Interviewer: The target is the bacterial immunity protein Imm1: MVIDTWENGQYKEIWVYSEETDDDERAMCGLINGDWGWLNYYNEECDAGLSSRNPNYTGTDDETMNFIINGELDPYPLSCVLPAEQVMKALEYFEKYHKLPTFITWHDDNFA

The starting nanobody is: EVQLVESGGGLVQPGGSLRLSCAASGFSIGKVWMYWVRQAPGKGLEWVSEIRRYVGTTKYPDSVKGRFTISRDNAKNTLYLQMNSLRPEDTAVYYCAKPSFRQGIDNIKYRGQGTLVTVSS

Predicted structure:
């Protein structure tokens, strides 16, 4: 298991690579902004993947929060944003068990 | 199966405009980062625009900023590149591309066959 972390103030970008076998392309990305975060899970390298959703979100599509990815601010819809503690627990779960955590609500971004 | 099919290239005079299209299948274009890249004769791949997932933040290198506009239609699963004020140095084969999650232009796994843009008087 390889973990790659970048931090700048309240922002973090965390990558966890499964790598159980040479053919294992699975990875999880967690982005953090203070007390909030976002998750993406990839089953293979060029997969659109699964992304987190807040099932209790009732706001509009126009409401966003910034994260940093590749050194740049990028806005994400609040409907995708979770408490940072939950994001960290999901990353830890994937690190330990090499399995998709079921306590996260996932959306399959490979389909419309 | 992931497929990308570019179209809309052609011969145009300097100062002219073209709109390129990229029909995508096998994934949702609005939920990944997408690139337009180009390859001029005898050169490597050059990034010319980027649109990011979800909100769709766009980025451009200085060479095309203000002249090129990337956009998408998520309902049609189609990416576009509007190219205005074309110059002879814009002559290239243009590709739309879906990068890997390891990020960056060096990690392009999928791109289409390309569409040729020739800017000449």
């Amino acid at each position: 298991m390889v973990i790659d972390t970048w931090e700048n103030g309240q922002y973090k970008e965390i990558w966890v690579y499964s790598e159980e076998t040479d053919d294992d392309e699975r990875a999880m990305c967690g982005l953090i902004n203070g007390d909030w975060g976002w998750l993406n899970y990839y089953n293979e390298e060029c997969d659109a993947g699964l992304s987190s959703r807040n099932p209790n979100y009732t706001g509009t599509d126009d409401e966003t929060m910034n994260f940093i990815i590749n050194g740049e601010l990028d806005p994400y819809p609040l409907s995708c944003v979770l408490p940072a503690e939950q994001v960290m627990k999901a990353l830890e779960y994937f690190e330990k068990y090499h399995k998709l955590p079921t306590f996260i609500t996932w959306h399959d971004d490979n389909f419309a | 199966e992931v497929q990308l099919v570019e179209s809309g290239g052609g011969l145009v005079q300097p100062g002219g405009s073209l709109r390129l299209s990229c029909a995508a299948s096998g994934f949702s274009i609005g939920k990944v980062w997408m690139y337009w890249v180009r390859q001029a004769p005898g050169k490597g791949l050059e990034w010319v625009s980027e649109i990011r997932r979800y909100v769709g933040t766009t980025k451009y290198p200085d060479s095309v900023k203000g002249r090129f506009t990337i956009s998408r239609d998520n309902a049609k699963n189609t990416l576009y590149l509007q190219m205005n004020s074309l110059r002879p140095e814009d002559t290239a084969v243009y590709y739309c591309a879906k990068p890997s999650f390891r990020q960056g232009i060096d990690n392009i796994k999928y791109r289409g066959q390309g569409t040729l843009v020739t800017v000449s008087s």

Where do they meet?

Designer: With each chain numbered sequentially, the binder's CDR1 lies by the target's tail, D109 to A112. CDR2 meets target strands carrying W38, Y76 and the acidic E72 and D74. CDR3 covers target W15, Y17 and the loop around E45. All structures and outcomes here are computed, with no experimental confirmation. Each variant adds one substitution to the baseline, the best design so far.

Interviewer: Binder R53 rests on target W38 and hydrogen-bonds to Y42. What does R53P do to binding?

Designer: It weakens predicted binding. No reliable pose emerges, so I can only suggest that proline distorts CDR2.

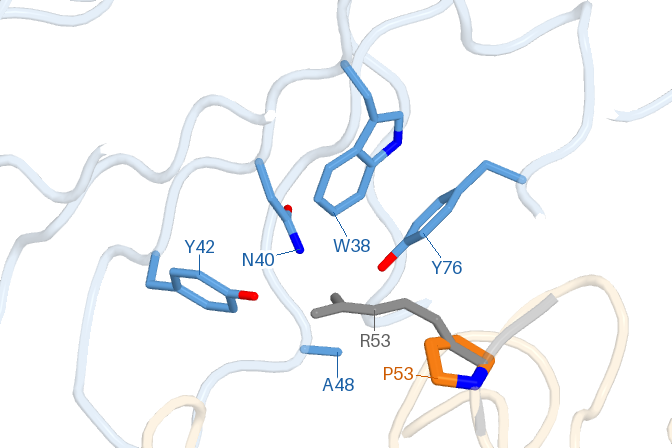
R53P near target W38 and Y42, with the old side chain gray, the new one orange and target residues blue. Dashes in these pictures mark polar contacts in a single prediction; the text goes by what most predictions agree on, which may be fewer bonds.

Interviewer: Binder S28 hydrogen-bonds to the target backbone at F111 and A112. Will S28H engage the target more strongly?

Designer: No, about as strongly in the prediction. Histidine only grazes the tail, and binder R53 loses its bond to target Y42, so those bonds seem dispensable.

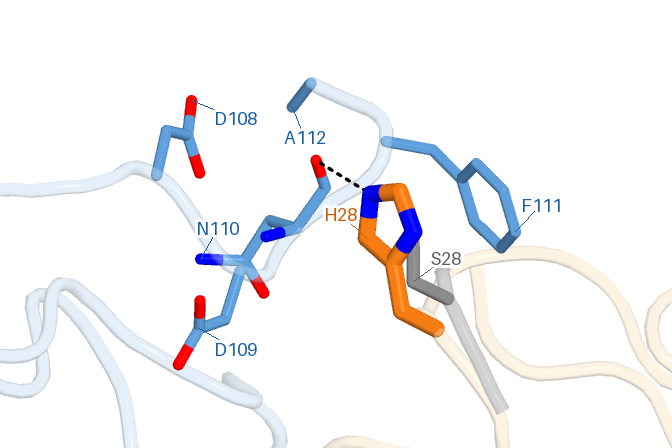
S28H beside target D109, N110, F111 and A112.

Interviewer: Binder K98 hydrogen-bonds to the backbone of target C46. Could K98Y boost affinity?

Designer: No, predicted affinity stays level. Tyrosine keeps that bond and adds one to the target's A48 backbone, while binder R53 again loses its bond to target Y42.

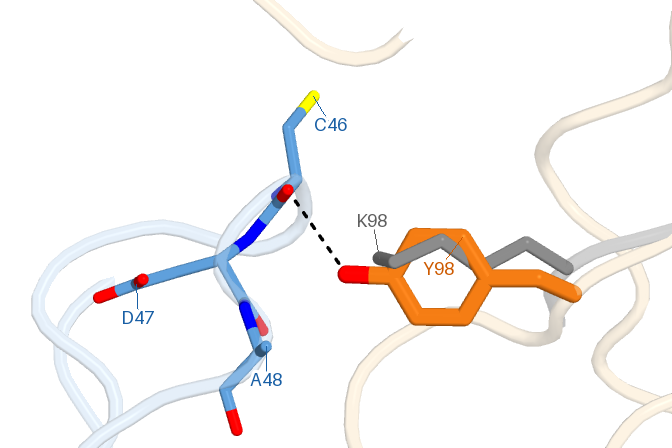
K98Y with target C46, D47 and A48.

Interviewer: Binder Y54 lies against target W38, Y76 and P77, hydrogen-bonding to S51 and D109. What does Y54Q do?

Designer: It weakens modelled binding. The pose is uncertain, but losing the aromatic ring plausibly costs packing.

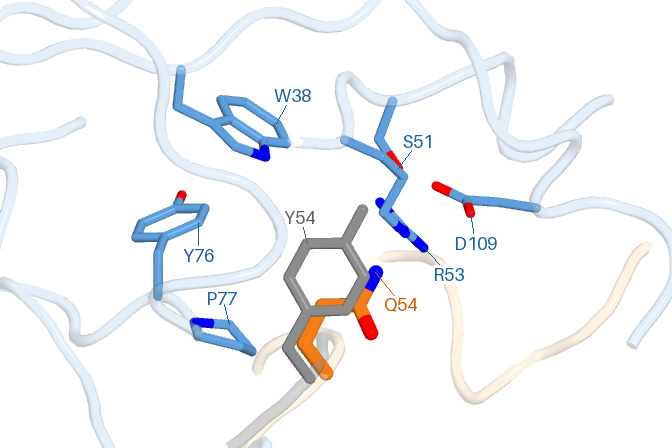
Y54Q among target W38, S51, Y76 and P77.

Interviewer: Binder F101 nestles among target W15, Y17, A27, Y42 and E45, with a backbone-to-backbone bond to E45. Will F101Y hold more strongly?

Designer: Yes, it is predicted to, and it becomes the baseline. Tyrosine keeps those contacts, touches target E44 and hydrogen-bonds to the E25 backbone. Its hydroxyl probably suits the polar rim of this aromatic patch.

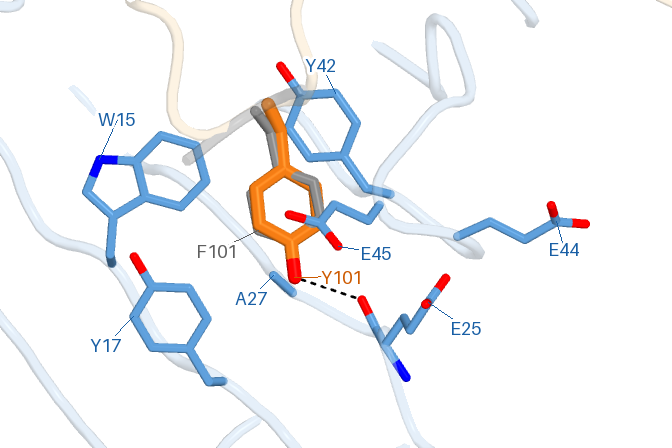
F101Y among target W15, Y17, E25 and Y42.

Interviewer: Binder F27 just brushes target N110. Could F27Y raise affinity?

Designer: No, computed affinity stays level. Tyrosine settles against target N110, apparently adding too little to matter.

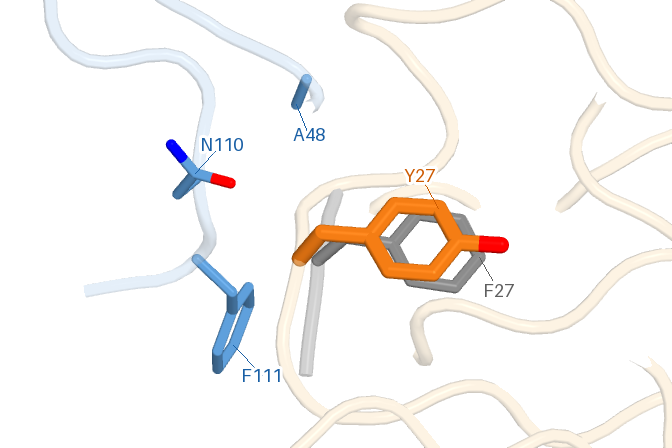
F27Y near target N110 and F111.

Interviewer: Binder T57 hydrogen-bonds to target D74. What does T57N do?

Designer: Nothing notable; predicted binding holds steady. Asparagine only skims target L73, D74 and P75. Either the bond matters little or small contact gains elsewhere offset its loss.

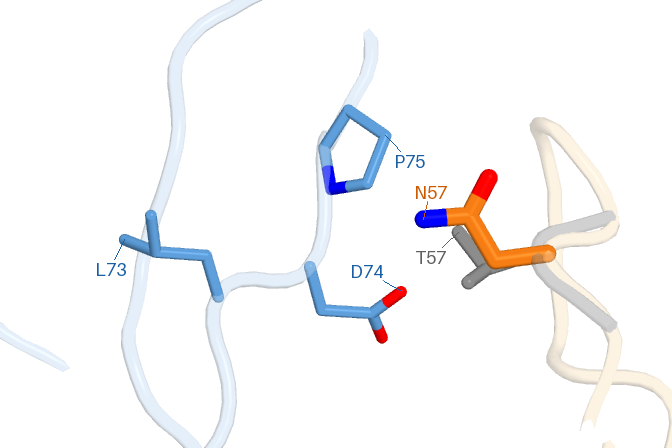
T57N alongside target L73, D74 and P75.

Interviewer: Binder K31 touches target H107 and D109, hydrogen-bonds to H107, and sits near the target's own R53. Will K31G engage more strongly?

Designer: Yes, far more strongly in the prediction, so it joins the baseline. Glycine makes little contact, but binder S28 now presses against target D109 and forms a backbone-to-backbone bond with it. Removing lysine probably relieves repulsion from target R53 and lets CDR1 settle closer.

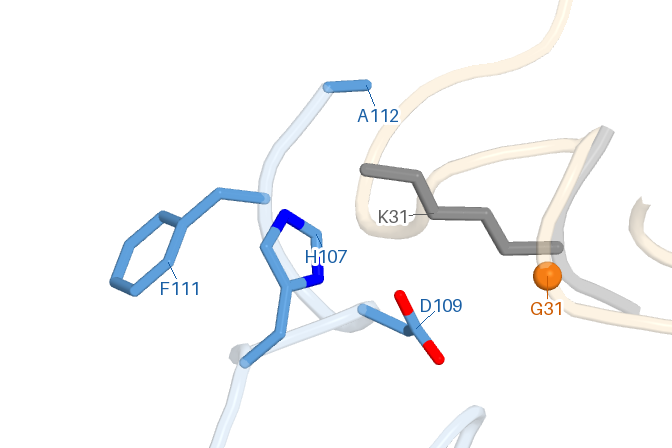
K31G beside target H107 and D109.

Interviewer: Binder S100 leans on target E45. Could S100G boost binding?

Designer: Yes, predicted binding improves, and the substitution is carried forward. Glycine scarcely meets target E45, but binder K109 now rests against that glutamate. A smaller, more flexible residue may let CDR3 adjust, though other contacts shift too.

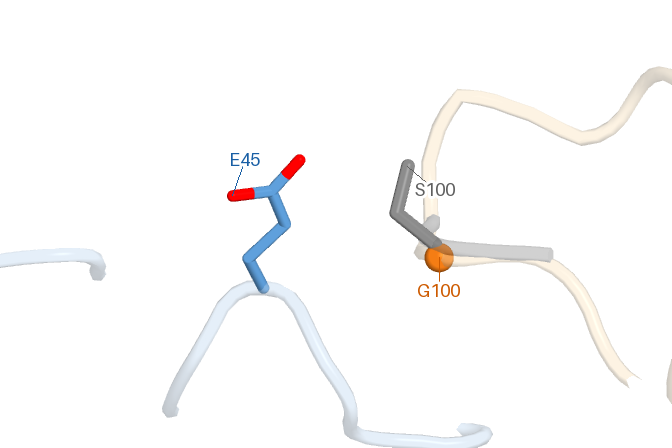
S100G next to target E45.

Interviewer: In this baseline, binder Y54 contacts target W38, Y76 and P77 and hydrogen-bonds to S51. What does Y54W do?

Designer: It greatly weakens predicted binding. Tryptophan touches target Y76, P77 and D109 but loses W38 and S51, and binder T57 loses its bond to target D74. The larger ring probably fits poorly.

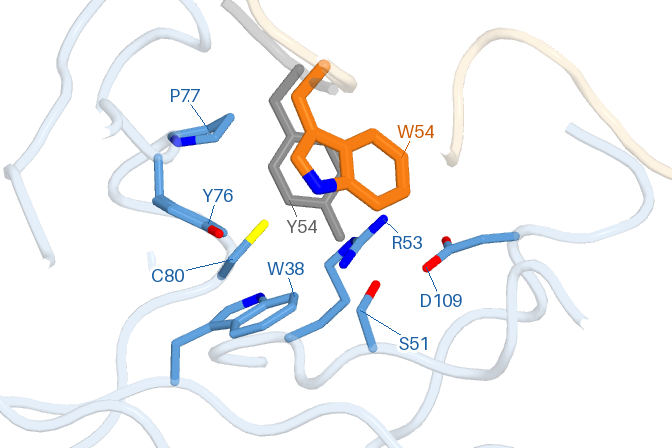
Y54W among target W38, S51, Y76, P77 and D109.

Interviewer: Binder V32 sits against target A48. Will V32K grip more strongly?

Designer: No, far less strongly, as modelled. Lysine hydrogen-bonds to the target's D47 backbone, but the backbone pairings of binder S28 with target D109 and binder Y101 with target E45 disappear. A long, charged side chain here seems to unsettle both CDR1 and CDR3.

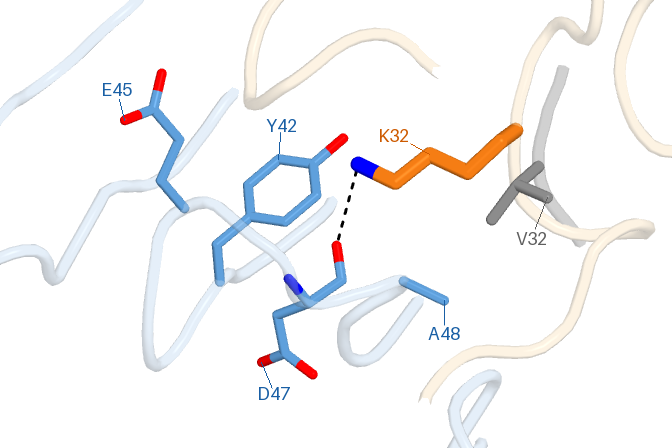
V32K near target E45, D47 and A48.

Interviewer: Binder Y54 still has its ring contacts and its bond to target S51. Could Y54Q boost affinity on this baseline?

Designer: No, computed affinity falls again. Glutamine keeps target Y76 and P77 but loses W38 and S51, as tryptophan does, and gains elsewhere do not compensate. Tyrosine appears to combine the ring size and hydroxyl needed to reach both.

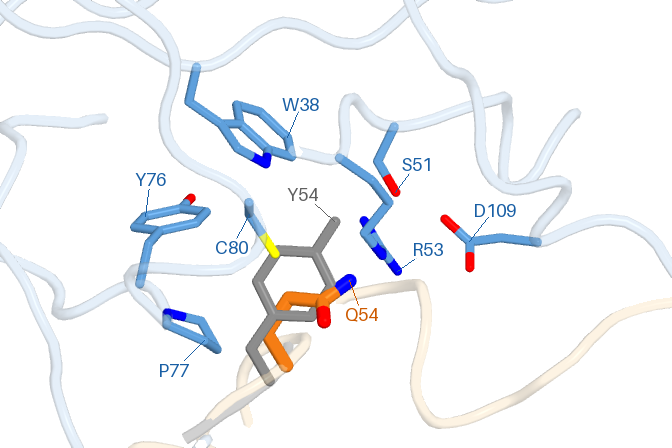
Y54Q with target W38, S51, Y76 and P77.

Interviewer: Binder R53 now rests on target W38 and hydrogen-bonds to Y76. What does R53M do?

Designer: Predicted binding holds steady. Methionine keeps the contact with target W38, and binder Y54 gains a bond to target D109. Taken with proline's result, this suggests that a long, flexible side chain matters more than charge.

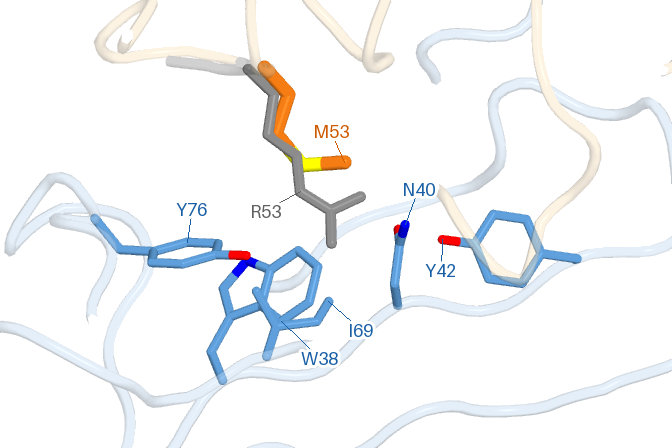
R53M beside target W38, Y42 and Y76.

Interviewer: Binder R52 forms a salt bridge with target E72. Will R52N engage more strongly?

Designer: No, it is predicted to bind far less strongly. Asparagine only brushes target D74 and P75, and binder E50 ends up near target E72, pairing two negative charges. Neighbouring hydrogen bonds go too. This acidic patch probably needs arginine's reach and positive charge.

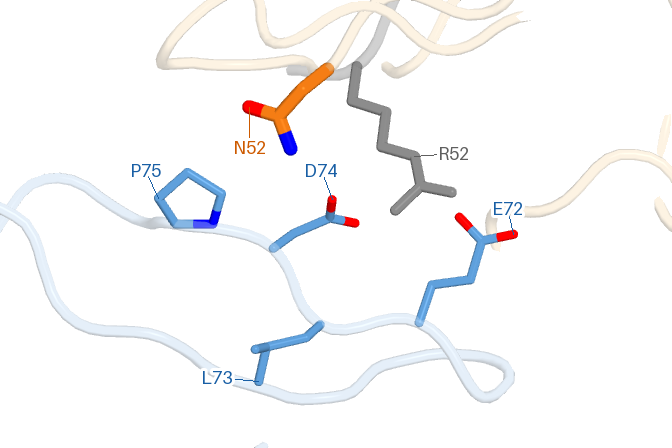
R52N near target E72, D74 and P75.

Interviewer: Binder K98 still bonds to the backbone of target C46. Could K98T improve affinity?

Designer: No, modelled affinity drops sharply. Threonine makes no lasting target contact, and binder S28 and T57 each lose a hydrogen bond. Since tyrosine keeps the C46 bond and is tolerated on the starting design, reach probably counts for more than charge.

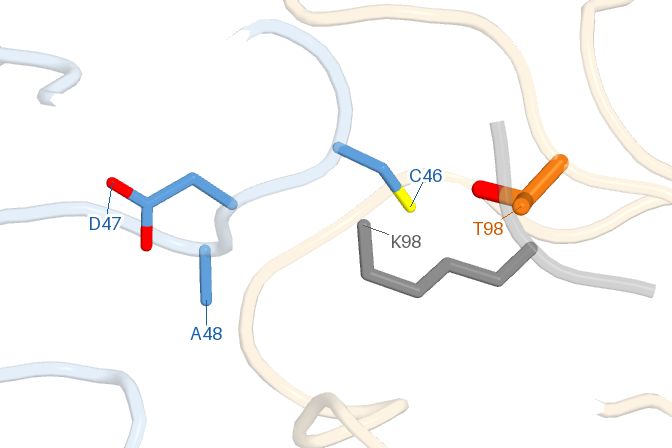
K98T with target C46, D47 and A48.

Interviewer: Binder G26 lightly touches target N110 and A112. What does G26F do?

Designer: Nothing notable to predicted binding. Phenylalanine also just skims the tail, suggesting a peripheral position.

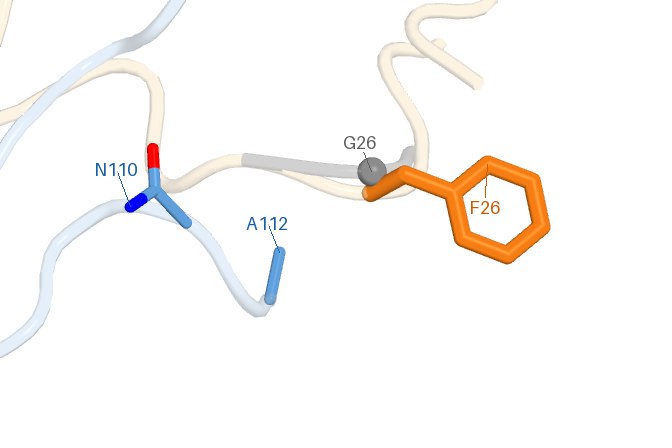
G26F near target N110 and A112.

Interviewer: Which design comes out best?

Designer: The variant carrying F101Y, K31G and S100G. It is predicted to bind far better than the start, with a confidently modelled interface: EVQLVESGGGLVQPGGSLRLSCAASGFSIGGVWMYWVRQAPGKGLEWVSEIRRYVGTTKYPDSVKGRFTISRDNAKNTLYLQMNSLRPEDTAVYYCAKPGYRQGIDNIKYRGQGTLVTVSS

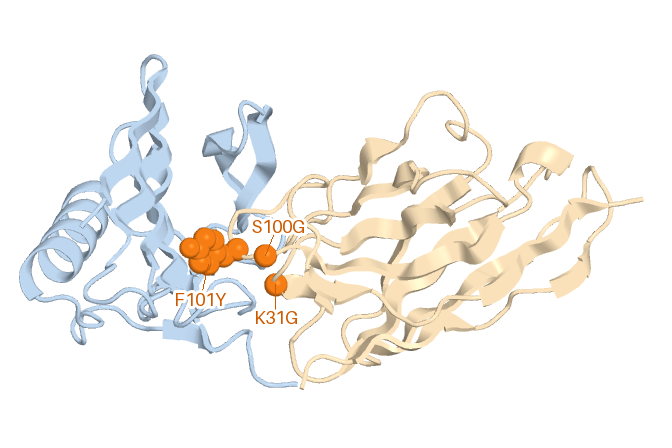
The final complex, with the target pale blue, the binder pale orange and the substitutions K31G, S100G and F101Y as orange spheres.

Interviewer: So what does this target want from a binder?

Designer: The predictions favor two tyrosines: binder Y54 against target W38, Y76 and P77, within reach of S51, and binder Y101 against target W15, Y17 and Y42. They favor arginine at binder position 52 for target E72, compact valine at 32 for target A48, and a side chain at 98 long enough to hydrogen-bond to the target's C46 backbone. Glycine is preferred at binder positions 100 and especially 31, probably because it helps nearby residues settle.

Binder positions 26, 27, 28 and 57 tolerate the substitutions tried, without benefit. The predictions argue against lysine at 31 or 32, proline at 53, tryptophan or glutamine at 54, and shortening the side chains at 52 or 98 until they no longer reach their partners.